Client: What chemical problem does this site pose for an antibody?

Consultant: The target, a plasmid stabilization protein from an unclassified Novosphingobium, presents a mostly helical surface where glutamates and arginines lie close to leucines, alanines and a proline. A binder has to accommodate both signs of charge while covering the nonpolar patches. All structures and binding outcomes here are computed, and none has been measured.

Client: The target sequence is: MHEVRISRQAQADLEEIQLRSLTEFGAPTTRAFMAGFDDIFARLKMYPLVGRVRPEYGRNVRSCLRAPYLVLYRFEADIVSIQRILHSSRRTEPLGKGEP

The starting antibody Fv is: VH: EVQLQESGPSLVKPSQTLSLTCSVTGDSVNLHTWSWIRKFPGNKLEYMGYISHKGEKKYHPSLKSRISITRDTSKNQYYLQLNSVTTEDTATYYCASLFIGVWGAGTTVTVSS VL: DIVLTQSPATLSVTPGDSVSLSCRASQSILDFLHWYQQKSHESPRLLIKYASERVSGIPSRFSGSGSGTDFTLSINSVETEDFGMYFCQQGYKLPYTFGGGTKLEIK

Predicted structure:
Amino acid sequence: MHEVRISRQAQADLEEIQLRSLTEFGAPTTRAFMAGFDDIFARLKMYPLVGRVRPEYGRNVRSCLRAPYLVLYRFEADIVSIQRILHSSRRTEPLGKGEP
Amino acid sequence: EVQLQESGPSLVKPSQTLSLTCSVTGDSVNLHTWSWIRKFPGNKLEYMGYISHKGEKKYHPSLKSRISITRDTSKNQYYLQLNSVTTEDTATYYCASLFIGVWGAGTTVTVSS
Amino acid sequence: DIVLTQSPATLSVTPGDSVSLSCRASQSILDFLHWYQQKSHESPRLLIKYASERVSGIPSRFSGSGSGTDFTLSINSVETEDFGMYFCQQGYKLPYTFGGGTKLEIK
Repeated sequence: MHEVRISRQAQADLEEIQLRSLTEFGAPTTRAFMAGFDDIFARLKMYPLVGRVRPEYGRNVRSCLRAPYLVLYRFEADIVSIQRILHSSRRTEPLGKGEP
Repeated sequence: EVQLQESGPSLVKPSQTLSLTCSVTGDSVNLHTWSWIRKFPGNKLEYMGYISHKGEKKYHPSLKSRISITRDTSKNQYYLQLNSVTTEDTATYYCASLFIGVWGAGTTVTVSS
Repeated sequence: DIVLTQSPATLSVTPGDSVSLSCRASQSILDFLHWYQQKSHESPRLLIKYASERVSGIPSRFSGSGSGTDFTLSINSVETEDFGMYFCQQGYKLPYTFGGGTKLEIK
């Protein structure tokens, strides 16, 4: 089992997803949808290399899909660092600095 | 850690505008949804409204005609403006982010002649 | 607006007692009920989210239960640091609303 850390920017991404979903779909749908991200984090805790390699986002970046969102993470020094959670329709931009 | 601190006047006259500032430290005001909540005498709490990290605003319907919530990224602050106050607006005002569970300690505002 | 009714208004207990605080919603809010503690002159502190999920760092003597309209916050073996105000908040529908609170005080 590996440690999973969620960066401050990824926490903000989750908050915005939650707020937008609550406004558009209501609380029950939102709760179920947000739980899918927890499932991804639990999977990465066991299998950190399962994500697709994404060199266009930067060194050591991988992704997991929770449609329509892409969970971007790095796996370094036995730590999974969740960097961003972006809508898949956004243009590809390299991640800047990862948060420790 | 994220910390919130309210500031503003402790006394406002009826019919004036109440203006409060929330100073945010430990994170950017651009990264969360920020709310104002007030507690009346007698411990009743009222959710006043929010501004999201993308700048979307939503207000309690009973306040919609006289409330404004704004932010200033360069100062890392967000603000409450409540127009045309009456004695019924006397309360302790809190800034908060309910999604991360962080509140300020509150500032008490009395509306009186 | 969804009305949350807390009872009792005051609980007087001795440290070591176990207590239950009630929050009742005017309509079903599923499990979208959160519990806060507020001590004098302090910021509110989130204890329990989604009726039963303890927030990281909250002692295991705190637990929450319920769904729909009836919710309970339980404190097993009250400690002296636990005295203060407890209120519930619904996150089901905007505007969010709060209960009137239960004061937990030393007997």

How do they meet?

Consultant: Numbering runs sequentially along each chain, without an antibody scheme. In the model, the heavy-chain loops cover target R8 through L19, including the acidic pair E15 and E16. The light-chain loops cover target A27, P28 and R31. Each mutant is built on the best design so far and compared with it.

Client: What does heavy-chain S52D+K54N do to binding?

Consultant: Decline, as predicted. Heavy-chain S52, in CDR-H2, grazes target E16 and L19, while its neighbour K54 rests against that glutamate. The mutant has no reliable modelled placement. Adding an acid and removing a base beside a carboxylate is plausibly unfavorable, but neither mutation can be blamed alone.

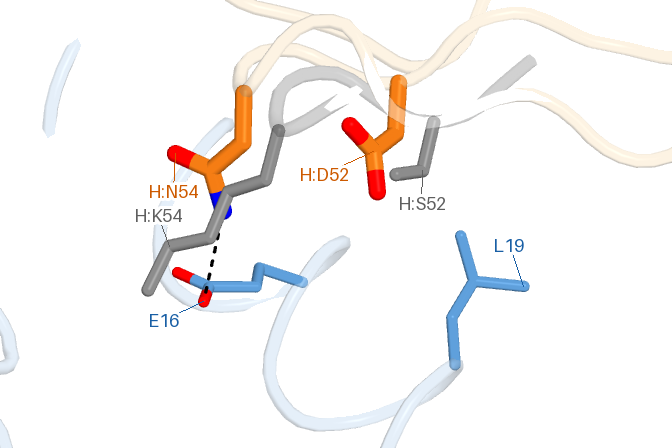
Heavy-chain S52D+K54N near target E16 and L19, with old side chains gray, new ones orange and target residues blue. Each close-up shows one of several predicted models, with close polar atoms joined by dashes; the text counts only contacts that most of the models share.

Client: Is heavy-chain F99R a gain, a loss or neutral?

Consultant: A predicted loss. This CDR-H3 phenylalanine lies against target E15 and L19, and with arginine the complex cannot be modelled with confidence. Although arginine could in principle pair with the glutamate, I infer that the spot needs a broad nonpolar surface.

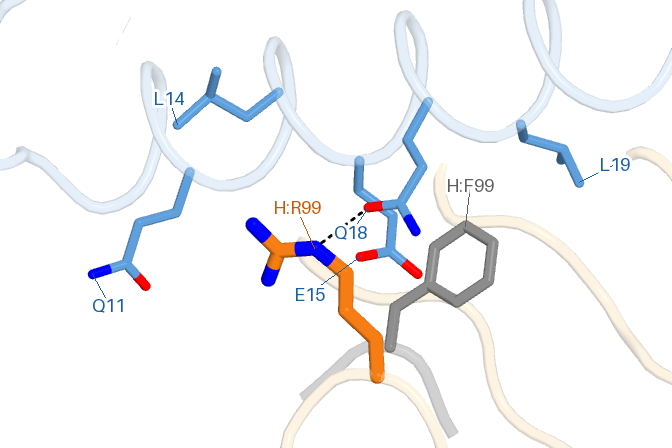
Heavy-chain F99R amid target Q11, L14, E15, Q18 and L19.

Client: What does heavy-chain G26N+T33D do to affinity?

Consultant: It lowers predicted affinity. Both positions are in CDR-H1, where G26 brushes target R8 and the backbone of T33 hydrogen-bonds to target E15. No dependable binding arrangement emerges. An aspartate beside that glutamate is suspect, though this mutant does not separate the mutations.

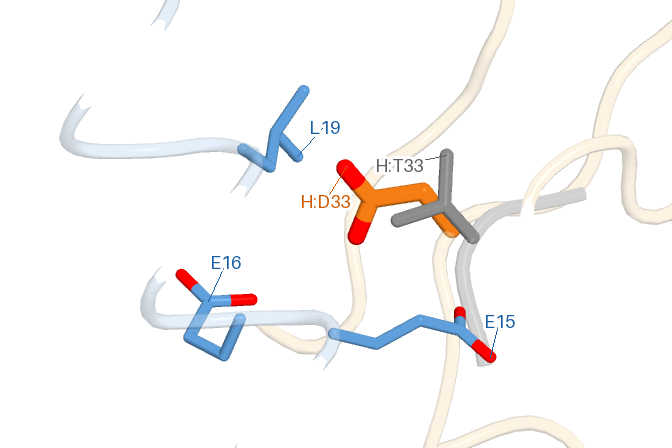
Heavy-chain T33D laid onto the earlier design's pose, near target E15, E16 and L19.

Client: Would light-chain Y50L bind better or worse?

Consultant: Neither; it is predicted to bind about the same. The CDR-L2 tyrosine leans on target R31, which leucine hardly reaches, and light-chain E53 loses its salt bridge to that arginine. Heavy-chain L31 and H32 lose packing with target A12 and E15, while heavy-chain S52 gains a hydrogen bond to target E16. The ring seems dispensable.

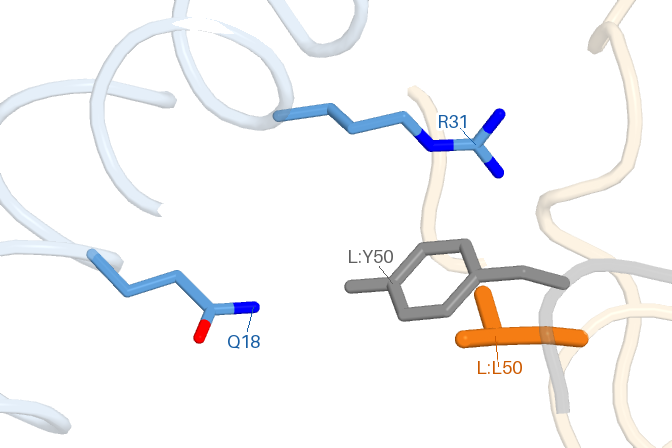
Light-chain Y50L with target Q18 and R31.

Client: How would you sum up heavy-chain H53S?

Consultant: A predicted improvement, so it is carried forward. The CDR-H2 histidine both presses against target E16 and hydrogen-bonds to it. Serine keeps the hydrogen bond alone, suggesting that a small hydroxyl serves this carboxylate more comfortably than a ring does.

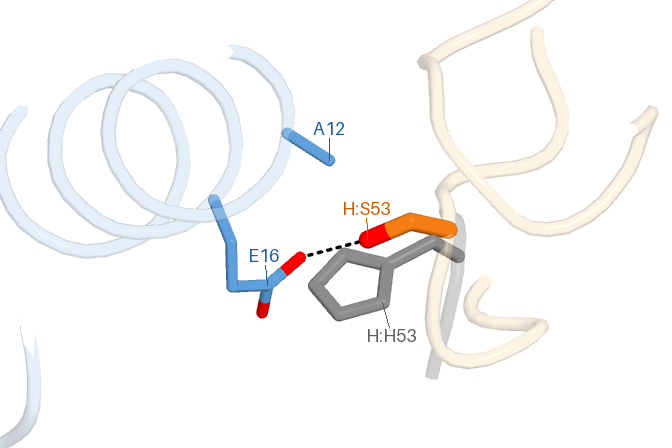
Heavy-chain H53S beside target A12 and E16.

Client: Gain, loss or neutral for light-chain Y92H?

Consultant: A loss in the prediction. In the best design so far, this CDR-L3 tyrosine covers target A27 and P28. Histidine retains only the alanine contact, so the smaller, more polar ring probably pays for leaving the proline.

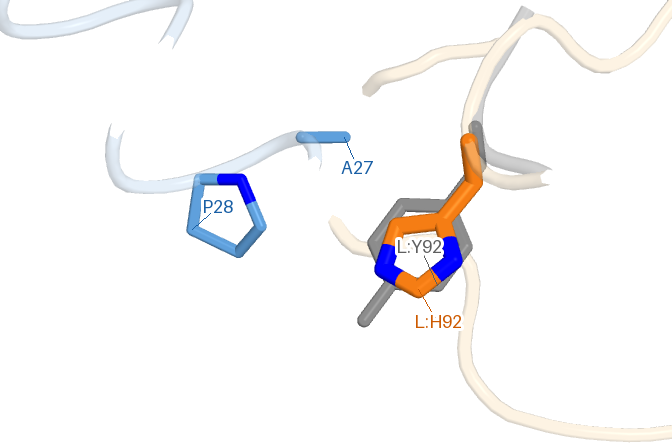
Light-chain Y92H next to target A27 and P28.

Client: How does heavy-chain K54R affect affinity?

Consultant: Predicted affinity holds steady, and lysine stays. Arginine keeps the packing against target E16 and adds a hydrogen bond to it through the binder's backbone. Both side chains put positive charge near target R90, so the electrostatic compromise is much the same.

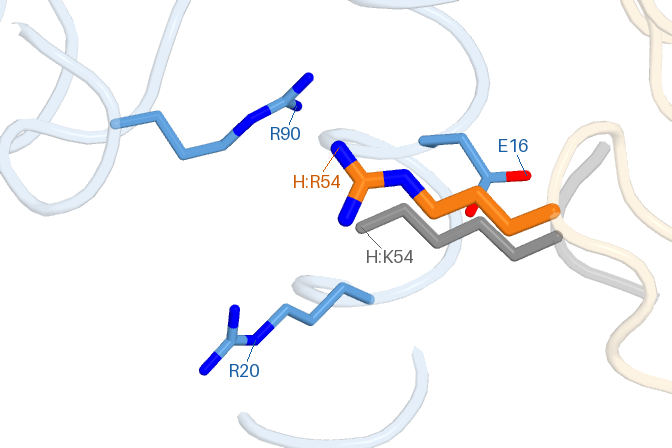
Heavy-chain K54R with target E16, R20 and R90.

Client: Does heavy-chain L98F bind better or worse than the best design so far?

Consultant: Better, by the prediction, and it is kept. Neither leucine nor phenylalanine at this CDR-H3 position touches the target consistently, so the contacts do not explain the gain. The ring might support the loop's shape, but that is conjecture.

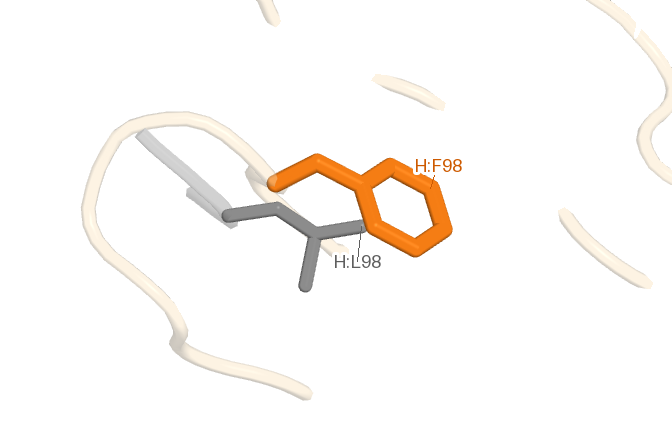
Heavy-chain L98F, with no target residue near enough to be drawn.

Client: What is the consequence of heavy-chain H32R + light-chain Y50N?

Consultant: A large predicted improvement, and both mutations go forward. Heavy-chain H32 hydrogen-bonds to target E15 and lies against it; arginine keeps the packing, forms a salt bridge there and hydrogen-bonds to target Q11. Light-chain N50 replaces the tyrosine's packing against target R31 with a hydrogen bond. Heavy-chain F98 now reaches target L19, while light-chain E53 loses its salt bridge to target R31. Both new side chains suit their charged partners, but the credit cannot be divided.

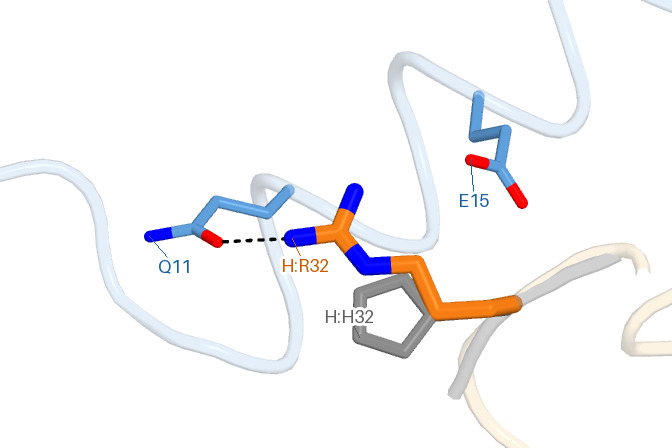
Heavy-chain H32R beside target Q11 and E15.

Client: How would you label heavy-chain T33D by itself?

Consultant: A large predicted loss. In the best design so far, this threonine hydrogen-bonds to target E15 through both backbone and side chain. Aspartate leaves no trustworthy model of the complex. It likely sets one carboxylate against another where a donor is needed, and it is damaging without any help from heavy-chain G26N.

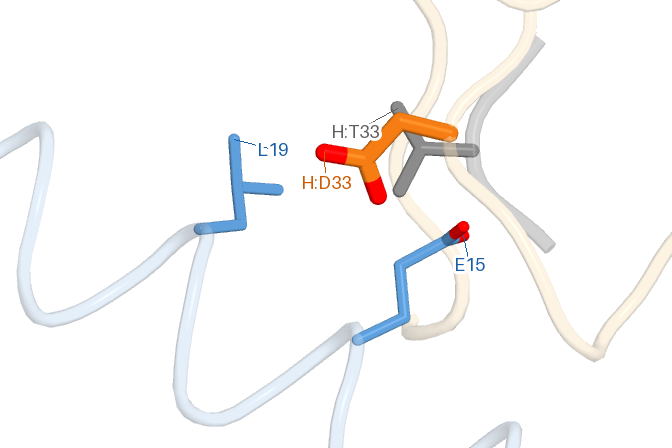
Heavy-chain T33D superimposed on the earlier design's pose, near target E15 and L19.

Client: What happens to affinity with heavy-chain S52V?

Consultant: It falls in the prediction. Serine only skims target E16 and L19, whereas valine settles against the leucine, and heavy-chain E56 no longer sits near the like charge of target E16. Both changes look helpful, so the contacts leave the decline unexplained.

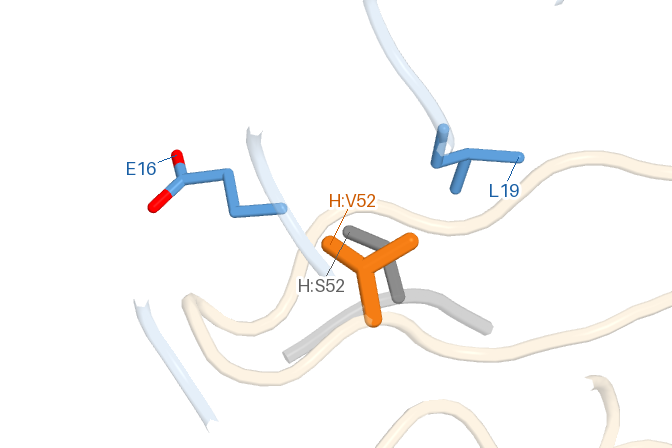
Heavy-chain S52V near target E16 and L19.

Client: Is heavy-chain G26S better or worse?

Consultant: About the same, as modelled, so glycine remains. Its backbone hydrogen-bonds to target R8 in the best design so far, while serine makes only glancing contact. That peripheral bond appears to contribute little.

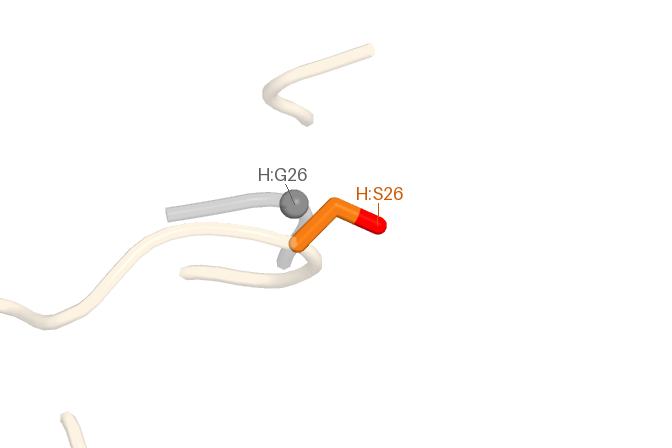
Heavy-chain G26S, with no target residue within drawing range.

Client: Briefly, what change comes with heavy-chain S53Q?

Consultant: None of note is predicted, and serine stays. Glutamine trades the hydrogen bond with target E16 for packing against it, and bonds to the backbone of target A12. Heavy-chain K54 gains a salt bridge to target E16 and heavy-chain E56 moves clear of that charge, but heavy-chain L31 loses contact with target R8. The exchanges seem to cancel.

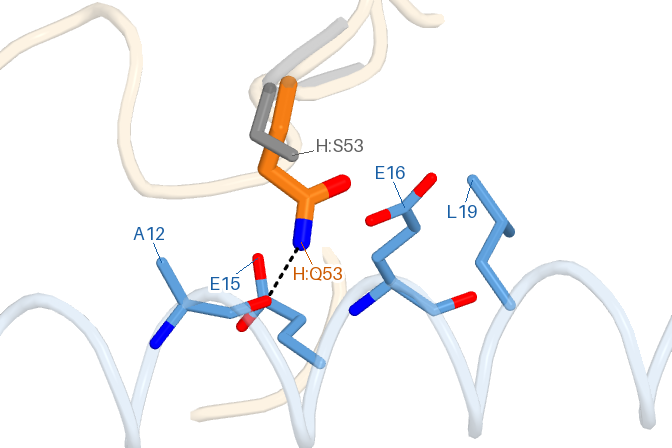
Heavy-chain S53Q among target A12, E15, E16 and L19.

Client: Does heavy-chain S53H count as a gain, a loss or neutral?

Consultant: A computed loss. Restoring histidine preserves the hydrogen bond to target E16 and adds packing against target A12 and E16, yet serine again comes out ahead. Since flexible glutamine is tolerated, the difficulty is probably the rigid ring more than size alone.

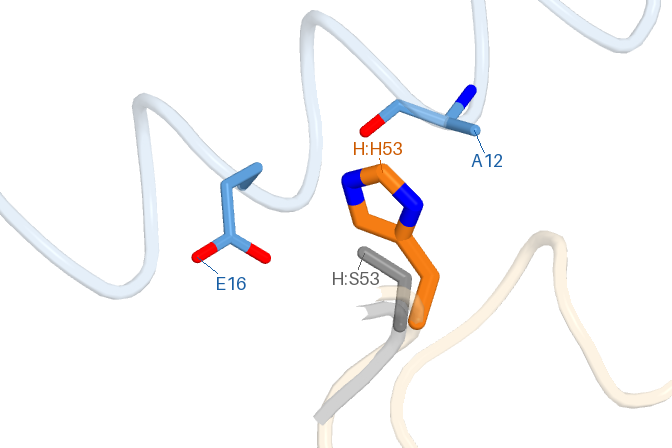
Heavy-chain S53H beside target A12 and E16.

Client: What does light-chain Y92R do to affinity?

Consultant: Nothing meaningful is predicted, so tyrosine is retained. Arginine lies against target P28 just as tyrosine does, presumably using its long hydrocarbon stem. Histidine lost that contact in an earlier design, which suggests that reaching the proline matters more than being aromatic.

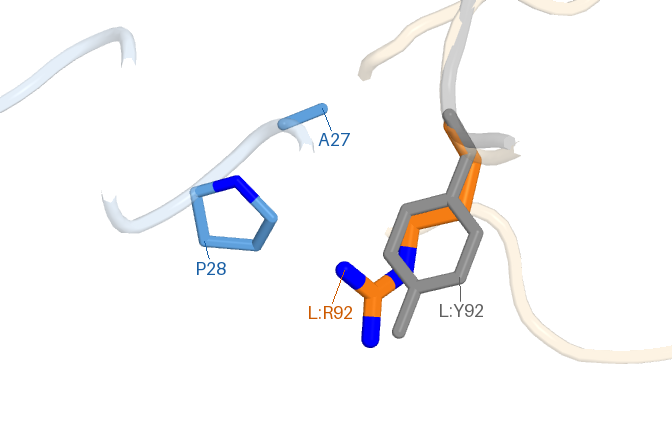
Light-chain Y92R next to target A27 and P28.

Client: Would heavy-chain T33N bind better or worse?

Consultant: Far worse, according to the prediction. Asparagine keeps the threonine's hydrogen bonding to target E15, adds a bond to that residue's backbone and presses against it. However, heavy-chain R32 loses its bond to target Q11, and heavy-chain F98 and F99 both lose target L19. Asparagine is uncharged, so repulsion cannot explain every loss here; threonine's shape probably lets its neighbours seat properly.

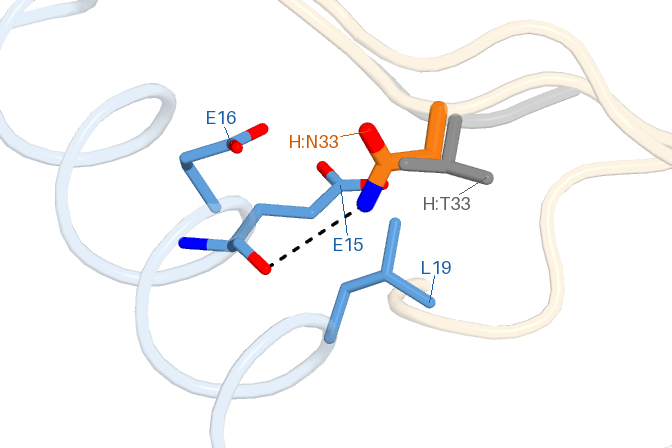
Heavy-chain T33N with target E15, E16 and L19.

Client: And the effect of heavy-chain G26L?

Consultant: None, as predicted, and glycine stays. The backbone hydrogen bond to target R8 disappears, and leucine finds no lasting contact. As with serine, this edge position seems tolerant.

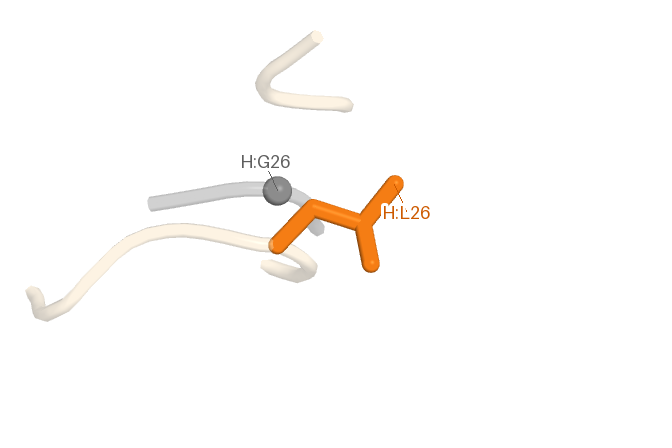
Heavy-chain G26L, with no target residue close enough to appear.

Client: Is light-chain F32M a gain, a loss or neutral?

Consultant: A large predicted loss. The CDR-L1 phenylalanine spans target A27, P28 and R31, while methionine holds only the alanine. Light-chain Y92 picks up target A27, but heavy-chain L31, R32 and F98 lose their packing with target R8, E15 and L19, respectively. The flat ring seems to steady the whole interface in a way a flexible nonpolar chain cannot.

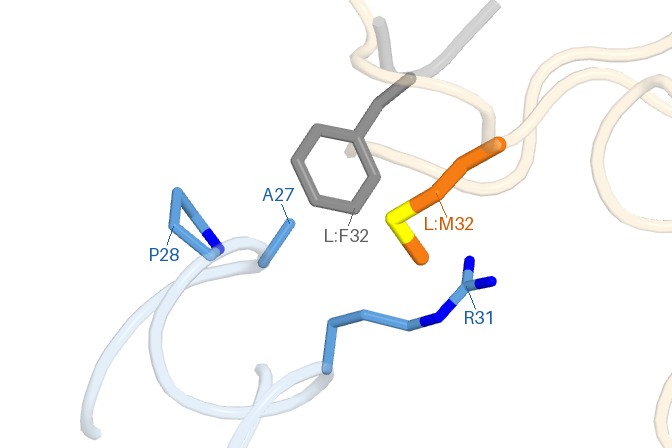
Light-chain F32M against target A27, P28 and R31.

Client: Which design is best overall?

Consultant: The one carrying heavy-chain H32R+H53S+L98F and light-chain Y50N. It is predicted to bind far better than the start, with a confidently modelled interface.

Its sequence is: VH: EVQLQESGPSLVKPSQTLSLTCSVTGDSVNLRTWSWIRKFPGNKLEYMGYISSKGEKKYHPSLKSRISITRDTSKNQYYLQLNSVTTEDTATYYCASFFIGVWGAGTTVTVSS VL: DIVLTQSPATLSVTPGDSVSLSCRASQSILDFLHWYQQKSHESPRLLIKNASERVSGIPSRFSGSGSGTDFTLSINSVETEDFGMYFCQQGYKLPYTFGGGTKLEIK

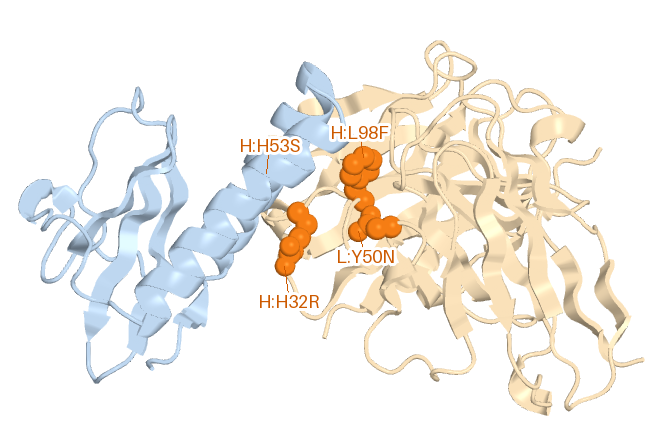
The whole final complex, with the target pale blue, the binder pale orange and side chains that differ from the start as orange spheres.

Client: What does this target want from a binder?

Consultant: The predictions favor hydrogen-bond donors and positive charge around target E15: threonine at heavy-chain 33, and arginine at heavy-chain 32, though the arginine's benefit is seen only together with light-chain N50. Near target E16, they favor serine at heavy-chain 52 and serine or glutamine at heavy-chain 53, with lysine or arginine equally acceptable at heavy-chain 54.

Aromatic rings carry much of the nonpolar contact. Heavy-chain F98 and F99 cover target L19, and light-chain F32 spans target A27, P28 and R31. Light-chain 92 needs a side chain that reaches the proline, such as tyrosine or arginine. Target R8 and R31 pair with heavy-chain D27 and light-chain D31, although neither aspartate is varied here. Heavy-chain 26 has room for change.

The predictions argue against acids beside the target's glutamates, asparagine at heavy-chain 33, valine at heavy-chain 52, histidine at heavy-chain 53 or light-chain 92, and giving up the ring of heavy-chain F99 or light-chain F32. They also discourage chasing an extra local contact when it costs neighbouring residues their hold on the target.